Designing a Minibinder for a Streptomyces HEPN Protein

The target is a RiboL-PSP-HEPN domain-containing protein from Streptomyces.

Target sequence: MKVKPEISSLFGFAGAAIDNPSLAFLSYYQILEYYLPLAVKRKALREIGKEVSDPLFDKSNPESLMRVLSLGERSFHGTESSQLRTLVEECVRAKKIEGFVSGPEESEHFGKRGPIKGVGTVSVNNKQQTLGTQVADRVYAIRNRIVHAKDDPKYDDAPPILPQSVEADALGPDISLVRFLASEVILDVQGGL

Starting binder sequence: MKLSKEETIKLAKEFLKKLFKEKPGIDLYEAFKESQKYVFKNPEIDPAIFVNAFGKEYQKLMQ

A model of the two together, with the target as the first chain:
């Protein structure tokens, strides 16, 4: 399987960061970030295609044209968290995510709160959110805990993950999760030929 | 022609200090992305040595 040199380098950087869990996580996260525009574009084009193929679509009707414009605008104004949800839902099958999080160690780590604070659990029994949304939101929350954007007041309750802390030591399964997601995204992009 | 481990560690420290001077307030993720661009442009740099030194130096500077 051939991957772009930039992506191969990111996998290499993730491996190189073995002694720093936060940097290992970020390196795999960067692979997801690289593919965010592709996923958002694919979804937008699919939704626009559905709209213009609808029997009620009328190119002479301003309301029909405004719906197409609105679909396009969502692609450019989505938050990074919503784009990450789109990426996971577009590129990673829910059954694959279920298999990953249902492993013995994984189900214990993802299914209960802690030791990493401020992140959601992941449960196959959650009736309010898909597994794709759950893992995307968790990955994004951890990314923010690692980065800690000082200028964003919504992170006041989620301090940075301190190096050599219990939280940093607990990142292993989440590093495996983000690596898993990155690998599945790459397979989807390459295998969707 | 790979740089030695010692040369690479020194380079990572110098890179990070220059980066903080040029972009005060840069967060870890953005600083890490800049370091990757730098390493990518310079094939003589061992990525493992550079990244480890970068991570240690960043932690030290943020204390």
């Amino acid at each position: 399987m051939k991957v772009k040199p930039e992506i191969s380098s990111l996998f290499g950087f993730a491996g190189a960061a073995i002694d720093n869990p936060s940097l290992a996580f970020l390196s795999y996260y960067q692979i997801l970030e690289y593919y965010l525009p592709l996923a958002v574009k694919r979804k937008a084009l699919r939704e626009i295609g559905k709209e213009v193929s609808d029997p009620l679509f009328d190119k002479s009707n301003p309301e029909s044209l405004m719906r197409v414009l609105s679909l396009g605008e969502r692609s450019f104004h989505g938050t990074e968290s919503s784009q990450l949800r789109t990426l996971v839902e577009e590129c990673v099958r829910a059954k694959k995510i279920e298999g990953f999080v249902s492993g013995p160690e994984e189900s214990e780590h993802f299914g209960k709160r802690g030791p990493i604070k401020g992140v959601g659990t992941v449960s196959v029994n959650n009736k309010q959110q898909t597994l794709g949304t759950q893992v995307a939101d968790r990955v994004y929350a951890i990314r923010n805990r690692i980065v800690h954007a000082k200028d964003d007041p919504k992170y006041d309750d989620a301090p940075p993950i301190l190096p050599q802390s219990v939280e940093a030591d607990a990142l292993g399964p989440d590093i495996s999760l983000v690596r898993f997601l990155a690998s599945e995204v790459i397979l989807d992009v390459q295998g969707g030929l | 022609m790979k740089l030695s481990k010692e040369e690479t560690i020194k380079l990572a420290k110098e890179f990070l200090k220059k980066l903080f001077k040029e972009k005060p307030g840069i967060d870890l993720y953005e600083a890490f992305k800049e370091s990757q661009k730098y390493v990518f442009k310079n094939p003589e740099i061992d990525p493992a040595i550079f990244v480890n030194a970068f991570g240690k130096e960043y932690q030290k500077l943020m204390q």

All structures and outcomes here are computed predictions, not laboratory measurements.

1. Binder K33 lies against target Q30 and forms a salt bridge with target E33, while binder F40 rests on target S9. Is predicted binding diminished in the K33M, F40W mutant? Prediction: Yes, greatly, and the starting design remains the baseline. The mutant has no reliable placement on the target. Losing the charge pair may hurt, but the bulkier tryptophan could also be responsible.

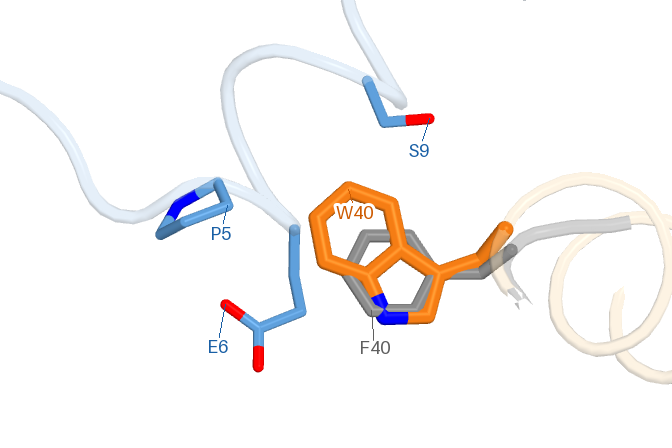
F40W beside target P5, E6 and S9, with the old side chain gray, the new one orange and target residues blue. The close-ups each come from a single predicted structure, whose polar contacts are dashed; only those that persist from model to model count as bonds in the text.

2. Binder D27, in a loop, grazes target V147. Binder Y29, in helix 2, contacts target L26, Y29, Q30, E33 and V147, and hydrogen-bonds to that glutamate. Are D27N and Y29R bad news for binding? Prediction: Yes, very bad news. No dependable complex emerges, possibly because charged arginine sits poorly beside the target's nonpolar L26 and V147.

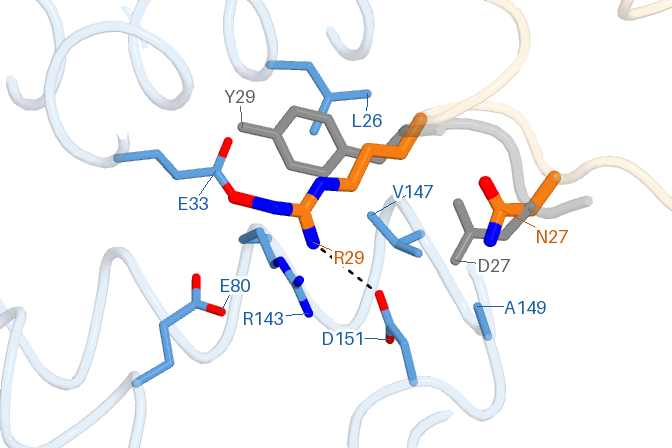
Y29R and D27N with target L26, E33, R143 and V147.

3. Say we introduce Y29K and F40S, replacing the binder's rings near target L26 and S9, respectively. Gain, loss, or no real change in binding? Prediction: A large loss. The binder's position becomes uncertain. Lysine could in principle pair with target E33, but both substitutions remove hydrophobic surface, which may matter more.

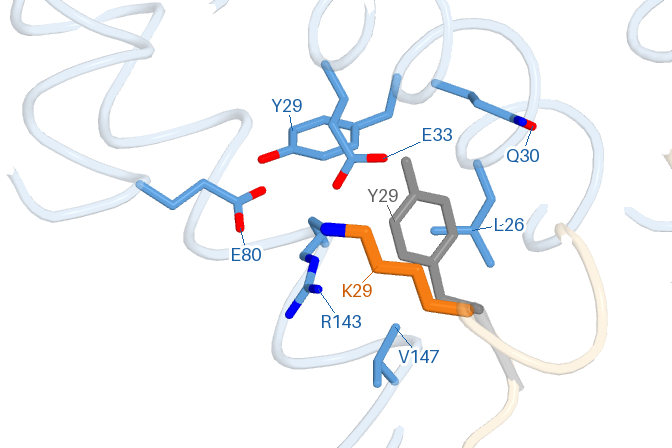
Y29K, overlaid on the baseline's pose, with target L26, Q30, E33 and V147.

4. K33T removes the binder's salt bridge to target E33, and Q59R alters a helix 3 residue that leans on target P163. With both swapped in, does the binder hold on any differently? Prediction: Yes, its modelled hold is far weaker. No new contacts can be trusted. Threonine is probably too short to reach where lysine does, though its effect cannot be separated from the arginine's.

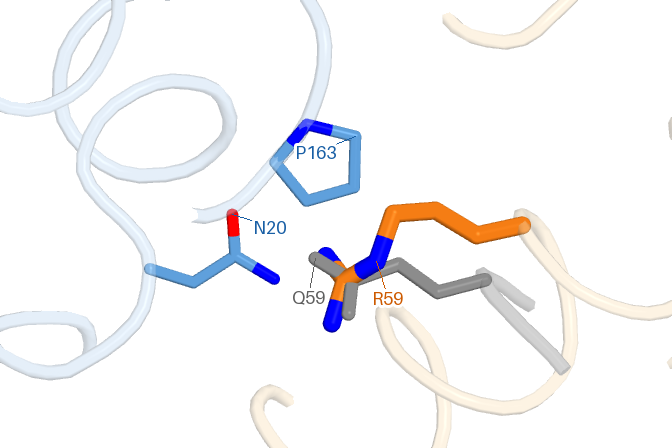
Q59R with target N20 and P163.

5. K33F replaces the same bridging lysine, and N52F replaces a helix 3 residue that only brushes target D19. Is predicted binding diminished in this mutant? Prediction: Yes, severely. It finds no convincing docking position. Both substitutions put an oily ring near an acidic target residue, a plausible mismatch.

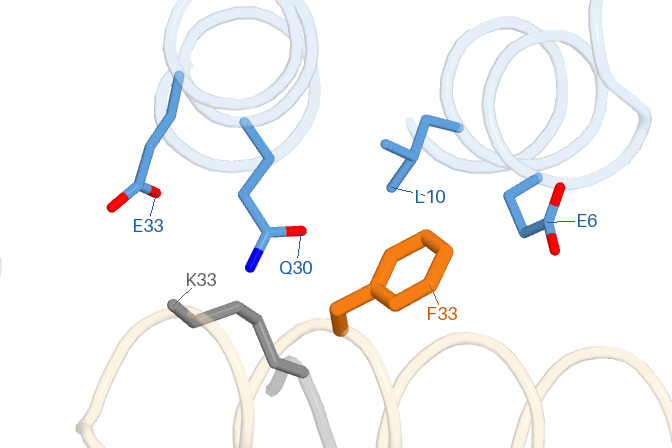
K33F with target E6, L10, Q30 and E33.

6. Binder Y29 and K33 both reach target E33, through a hydrogen bond and a salt bridge. Is the combination of Y29N and K33T bad news for binding? Prediction: Yes, it fares far worse. The modelled complex is unreliable. Shortening two side chains on one face of helix 2 may leave the area around target Q30 poorly covered.

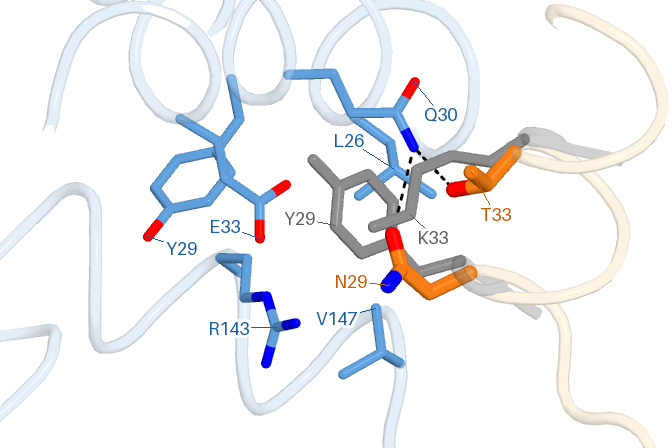
Y29N and K33T with target L26, Q30, E33 and V147.

7. Say we pair Y29R, at the tyrosine spanning target L26 to V147, with A48V, at a helix 3 alanine touching target A16. Gain, loss, or no real change in binding? Prediction: A heavy loss. With no clear placement, the cause is uncertain. Nearby target R143 might repel the new arginine, and the valine's contribution is unknown.

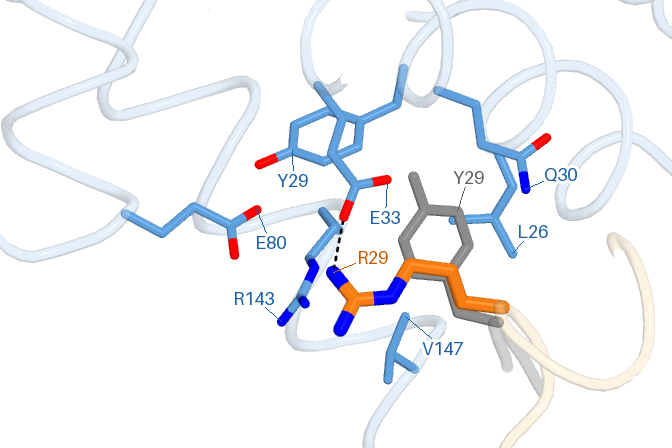
Y29R with target L26, E33, R143 and V147.

8. Binder L28 nestles against target L23 and L26, and neighboring binder Y29 shares the latter contact. If we swap in L28W and Y29R, does the binder hold on any differently? Prediction: Yes, it loses much of its expected hold. Its orientation is unresolved. Tryptophan may crowd the target's leucines, but Y29R has now fared badly with three different partners, so suspicion falls on the arginine.

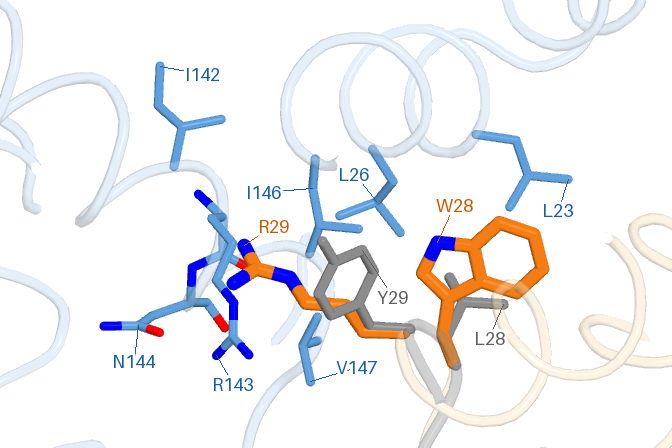
Y29R and L28W, overlaid on the baseline's pose, with target L23, L26, R143 and V147.

9. Y29I puts a nonpolar side chain in place of the tyrosine by target L26, and G55I enlarges a helix 3 glycine that skims target N20 and L23. Is predicted binding diminished? Prediction: Yes, sharply. No trustworthy interface remains. There may be no room for isoleucine at binder position 55, or its branching near the backbone may fit poorly at 29.

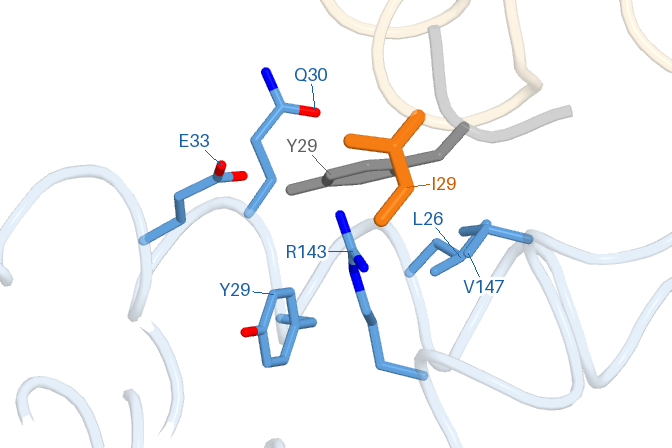
Y29I with target L26, Y29, Q30 and V147.

10. Binder F32 covers target L23, L26 and S27, a helical turn from where binder Y29 meets target L26 and Q30. Are Y29Q and F32V bad news for binding? Prediction: Yes, though the drop is less drastic than the earlier ones, and the starting design is still the baseline. Placement is again doubtful. A polar glutamine and a small valine probably cover the target's leucines less well.

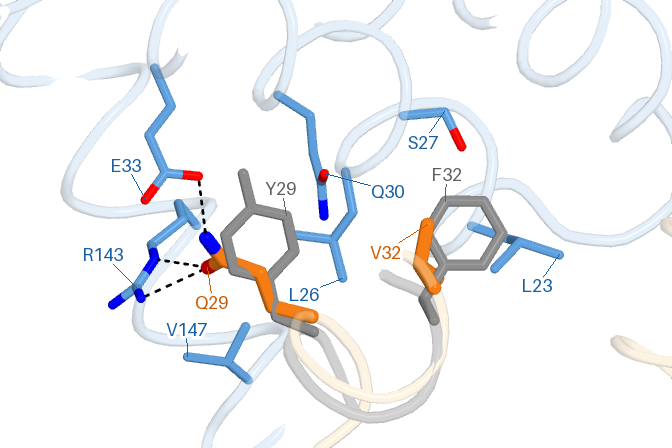
Y29Q and F32V with target L23, L26, S27 and Q30.

11. Say we make E44G, in a binder loop with no lasting target contact, and A48K, at the alanine against target A16. Gain, loss, or no real change in binding? Prediction: A gain, and this mutant becomes the baseline. Binder K48 keeps the contact with target A16, and binder F54 now meets target L23. Both substitutions make the binder more positive, which may suit acidic target residues such as D19, but neither can be credited alone.

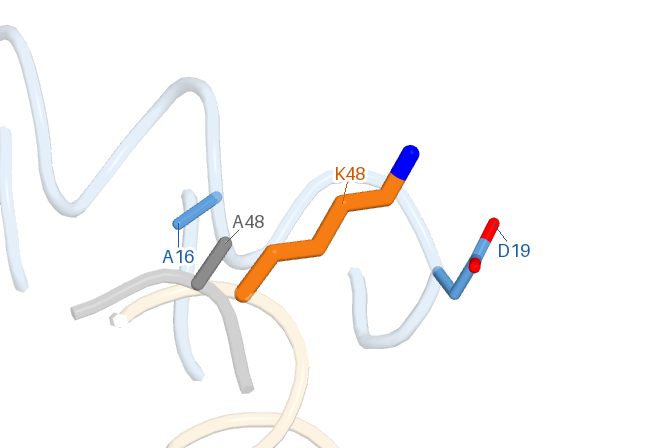
A48K with target A16 and D19.

12. Binder Y29 still contacts target L26, Y29, Q30, E33 and V147, with its hydrogen bond intact. If we swap in Y29L alone, does the binder hold on any differently? Prediction: Yes, its modelled hold improves, and Y29L joins the baseline. The leucine sits against target L26 and Q30, while the hydrogen bond disappears and binder D27 slips off target V147. The ring and hydroxyl are thus dispensable. Leucine may succeed by being both nonpolar and well suited to a helix, more so than isoleucine, although every earlier replacement here came with a second substitution.

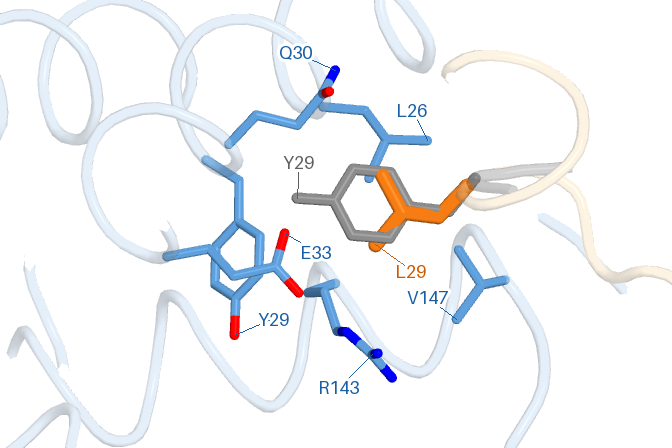
Y29L with target L26, Q30, E33 and V147.

13. Binder T8 and F20 lie in helix 1, and neither keeps contact with the target. Are T8N and F20L bad news for binding? Prediction: No, they are good news, and both carry forward. The new residues also stay off the interface. However, binder D27 and L28 now press on target V147, with L28 adding a backbone-to-backbone hydrogen bond to it, while binder F54 leaves target L23. The effect is presumably indirect, perhaps a shift in how the binder's helices fit together.

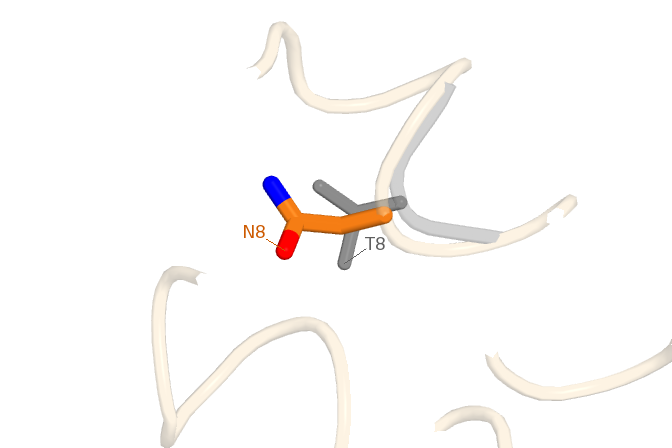
T8N, with no target residue near enough to be drawn.

14. Binder F32 rests on target L23, L26 and S27, while binder Q59 touches target P163 and now hydrogen-bonds to target N20. Say we make F32W and Q59A: gain, loss, or no real change in binding? Prediction: A loss, so the baseline stands. Tryptophan contacts target F13, L23 and L26 and hydrogen-bonds to target S27 and the L23 backbone, and binder N52 gains a hydrogen bond to target N20. Yet binder A59 scarcely reaches target P163, binder L28 loses its packing and bond with target V147, and binder K48 parts from target A16. These losses may outweigh the larger ring's new contacts.

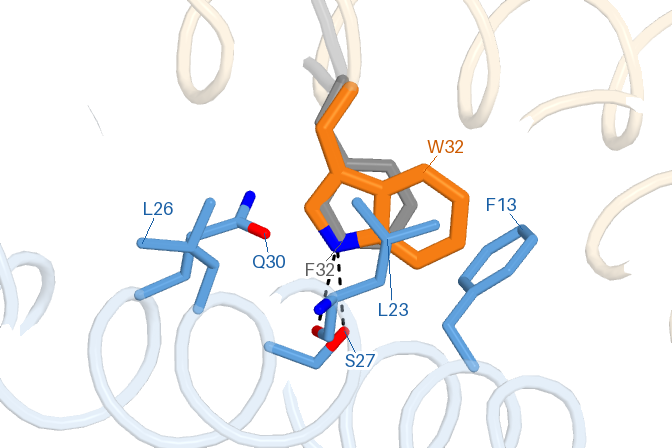
F32W with target F13, L23, L26 and S27.

15. In the current baseline, neither binder L11 in helix 1 nor F40 in helix 2 touches the target consistently. If we swap in L11A and F40M, does the binder hold on any differently? Prediction: Yes, it is expected to hold on better, and both substitutions are kept. Binder M40 lies against target S9 and F13, while binder A11 stays clear. Binder L28 and L29 lose their contacts with target V147, including the backbone bond. Flexible methionine may settle where a rigid ring cannot, though L11A could also contribute.

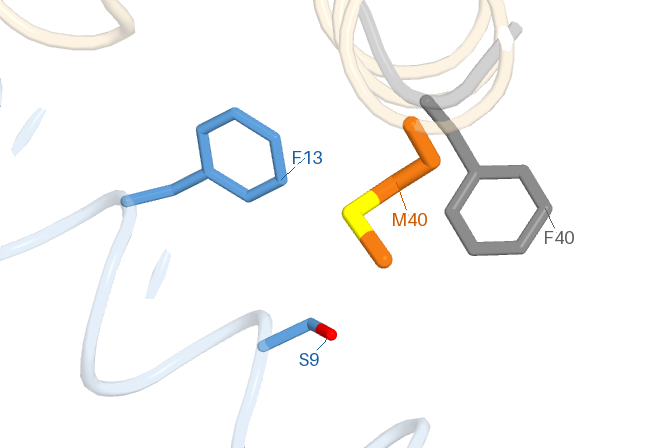
F40M with target S9 and F13.

16. Binder D27 leans on target V147, and binder L28 on target L23 and L26. Is predicted binding diminished in the D27Y, L28F mutant? Prediction: Yes, greatly, and the baseline is unchanged. The mutant cannot be placed with confidence. Two rings may overcrowd this spot, or losing the aspartate may unsettle the start of helix 2, since aspartate often caps helices.

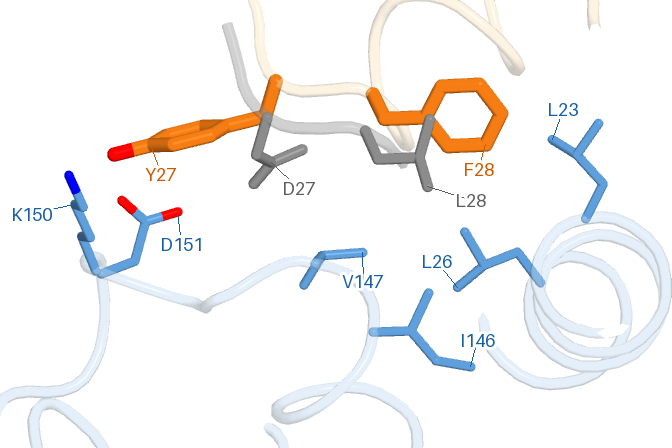
L28F and D27Y with target L23, L26, I146 and V147.

The best design carries T8N, L11A, F20L, Y29L, F40M, E44G and A48K. It is predicted to be far better than the start, with a confidently modelled interface.

Final binder sequence: MKLSKEENIKAAKEFLKKLLKEKPGIDLLEAFKESQKYVMKNPGIDPKIFVNAFGKEYQKLMQ

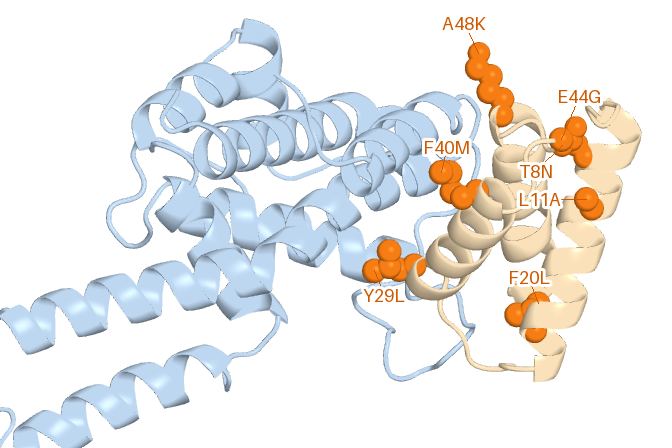
The whole final complex, with the target pale blue, the binder pale orange and side chains that differ from the start as orange spheres.

The predictions favor a binder whose helix 2 covers two hydrophobic patches. Binder L28, L29 and F32 cover the one around target L23 and L26. Binder Q36, V39 and M40, joined by V51 from helix 3, surround target F13. Polar side chains complete the interface: binder K33 pairs with target E33, binder Q36 hydrogen-bonds to target Q30, and binder N52 bonds to the backbone of target A16 and D19. At the edges, binder D27, K48 and Q59 meet target V147, A16 and P163, respectively.

The clearest preference, and the only one tested alone, is leucine over tyrosine at binder position 29. More tentatively, the paired substitutions argue against charged or amide side chains there, against replacing binder K33, and against larger rings at positions 27 and 28 or resizing F32. The predictions also favor looking beyond the interface, since changes in helix 1 can help without touching the target.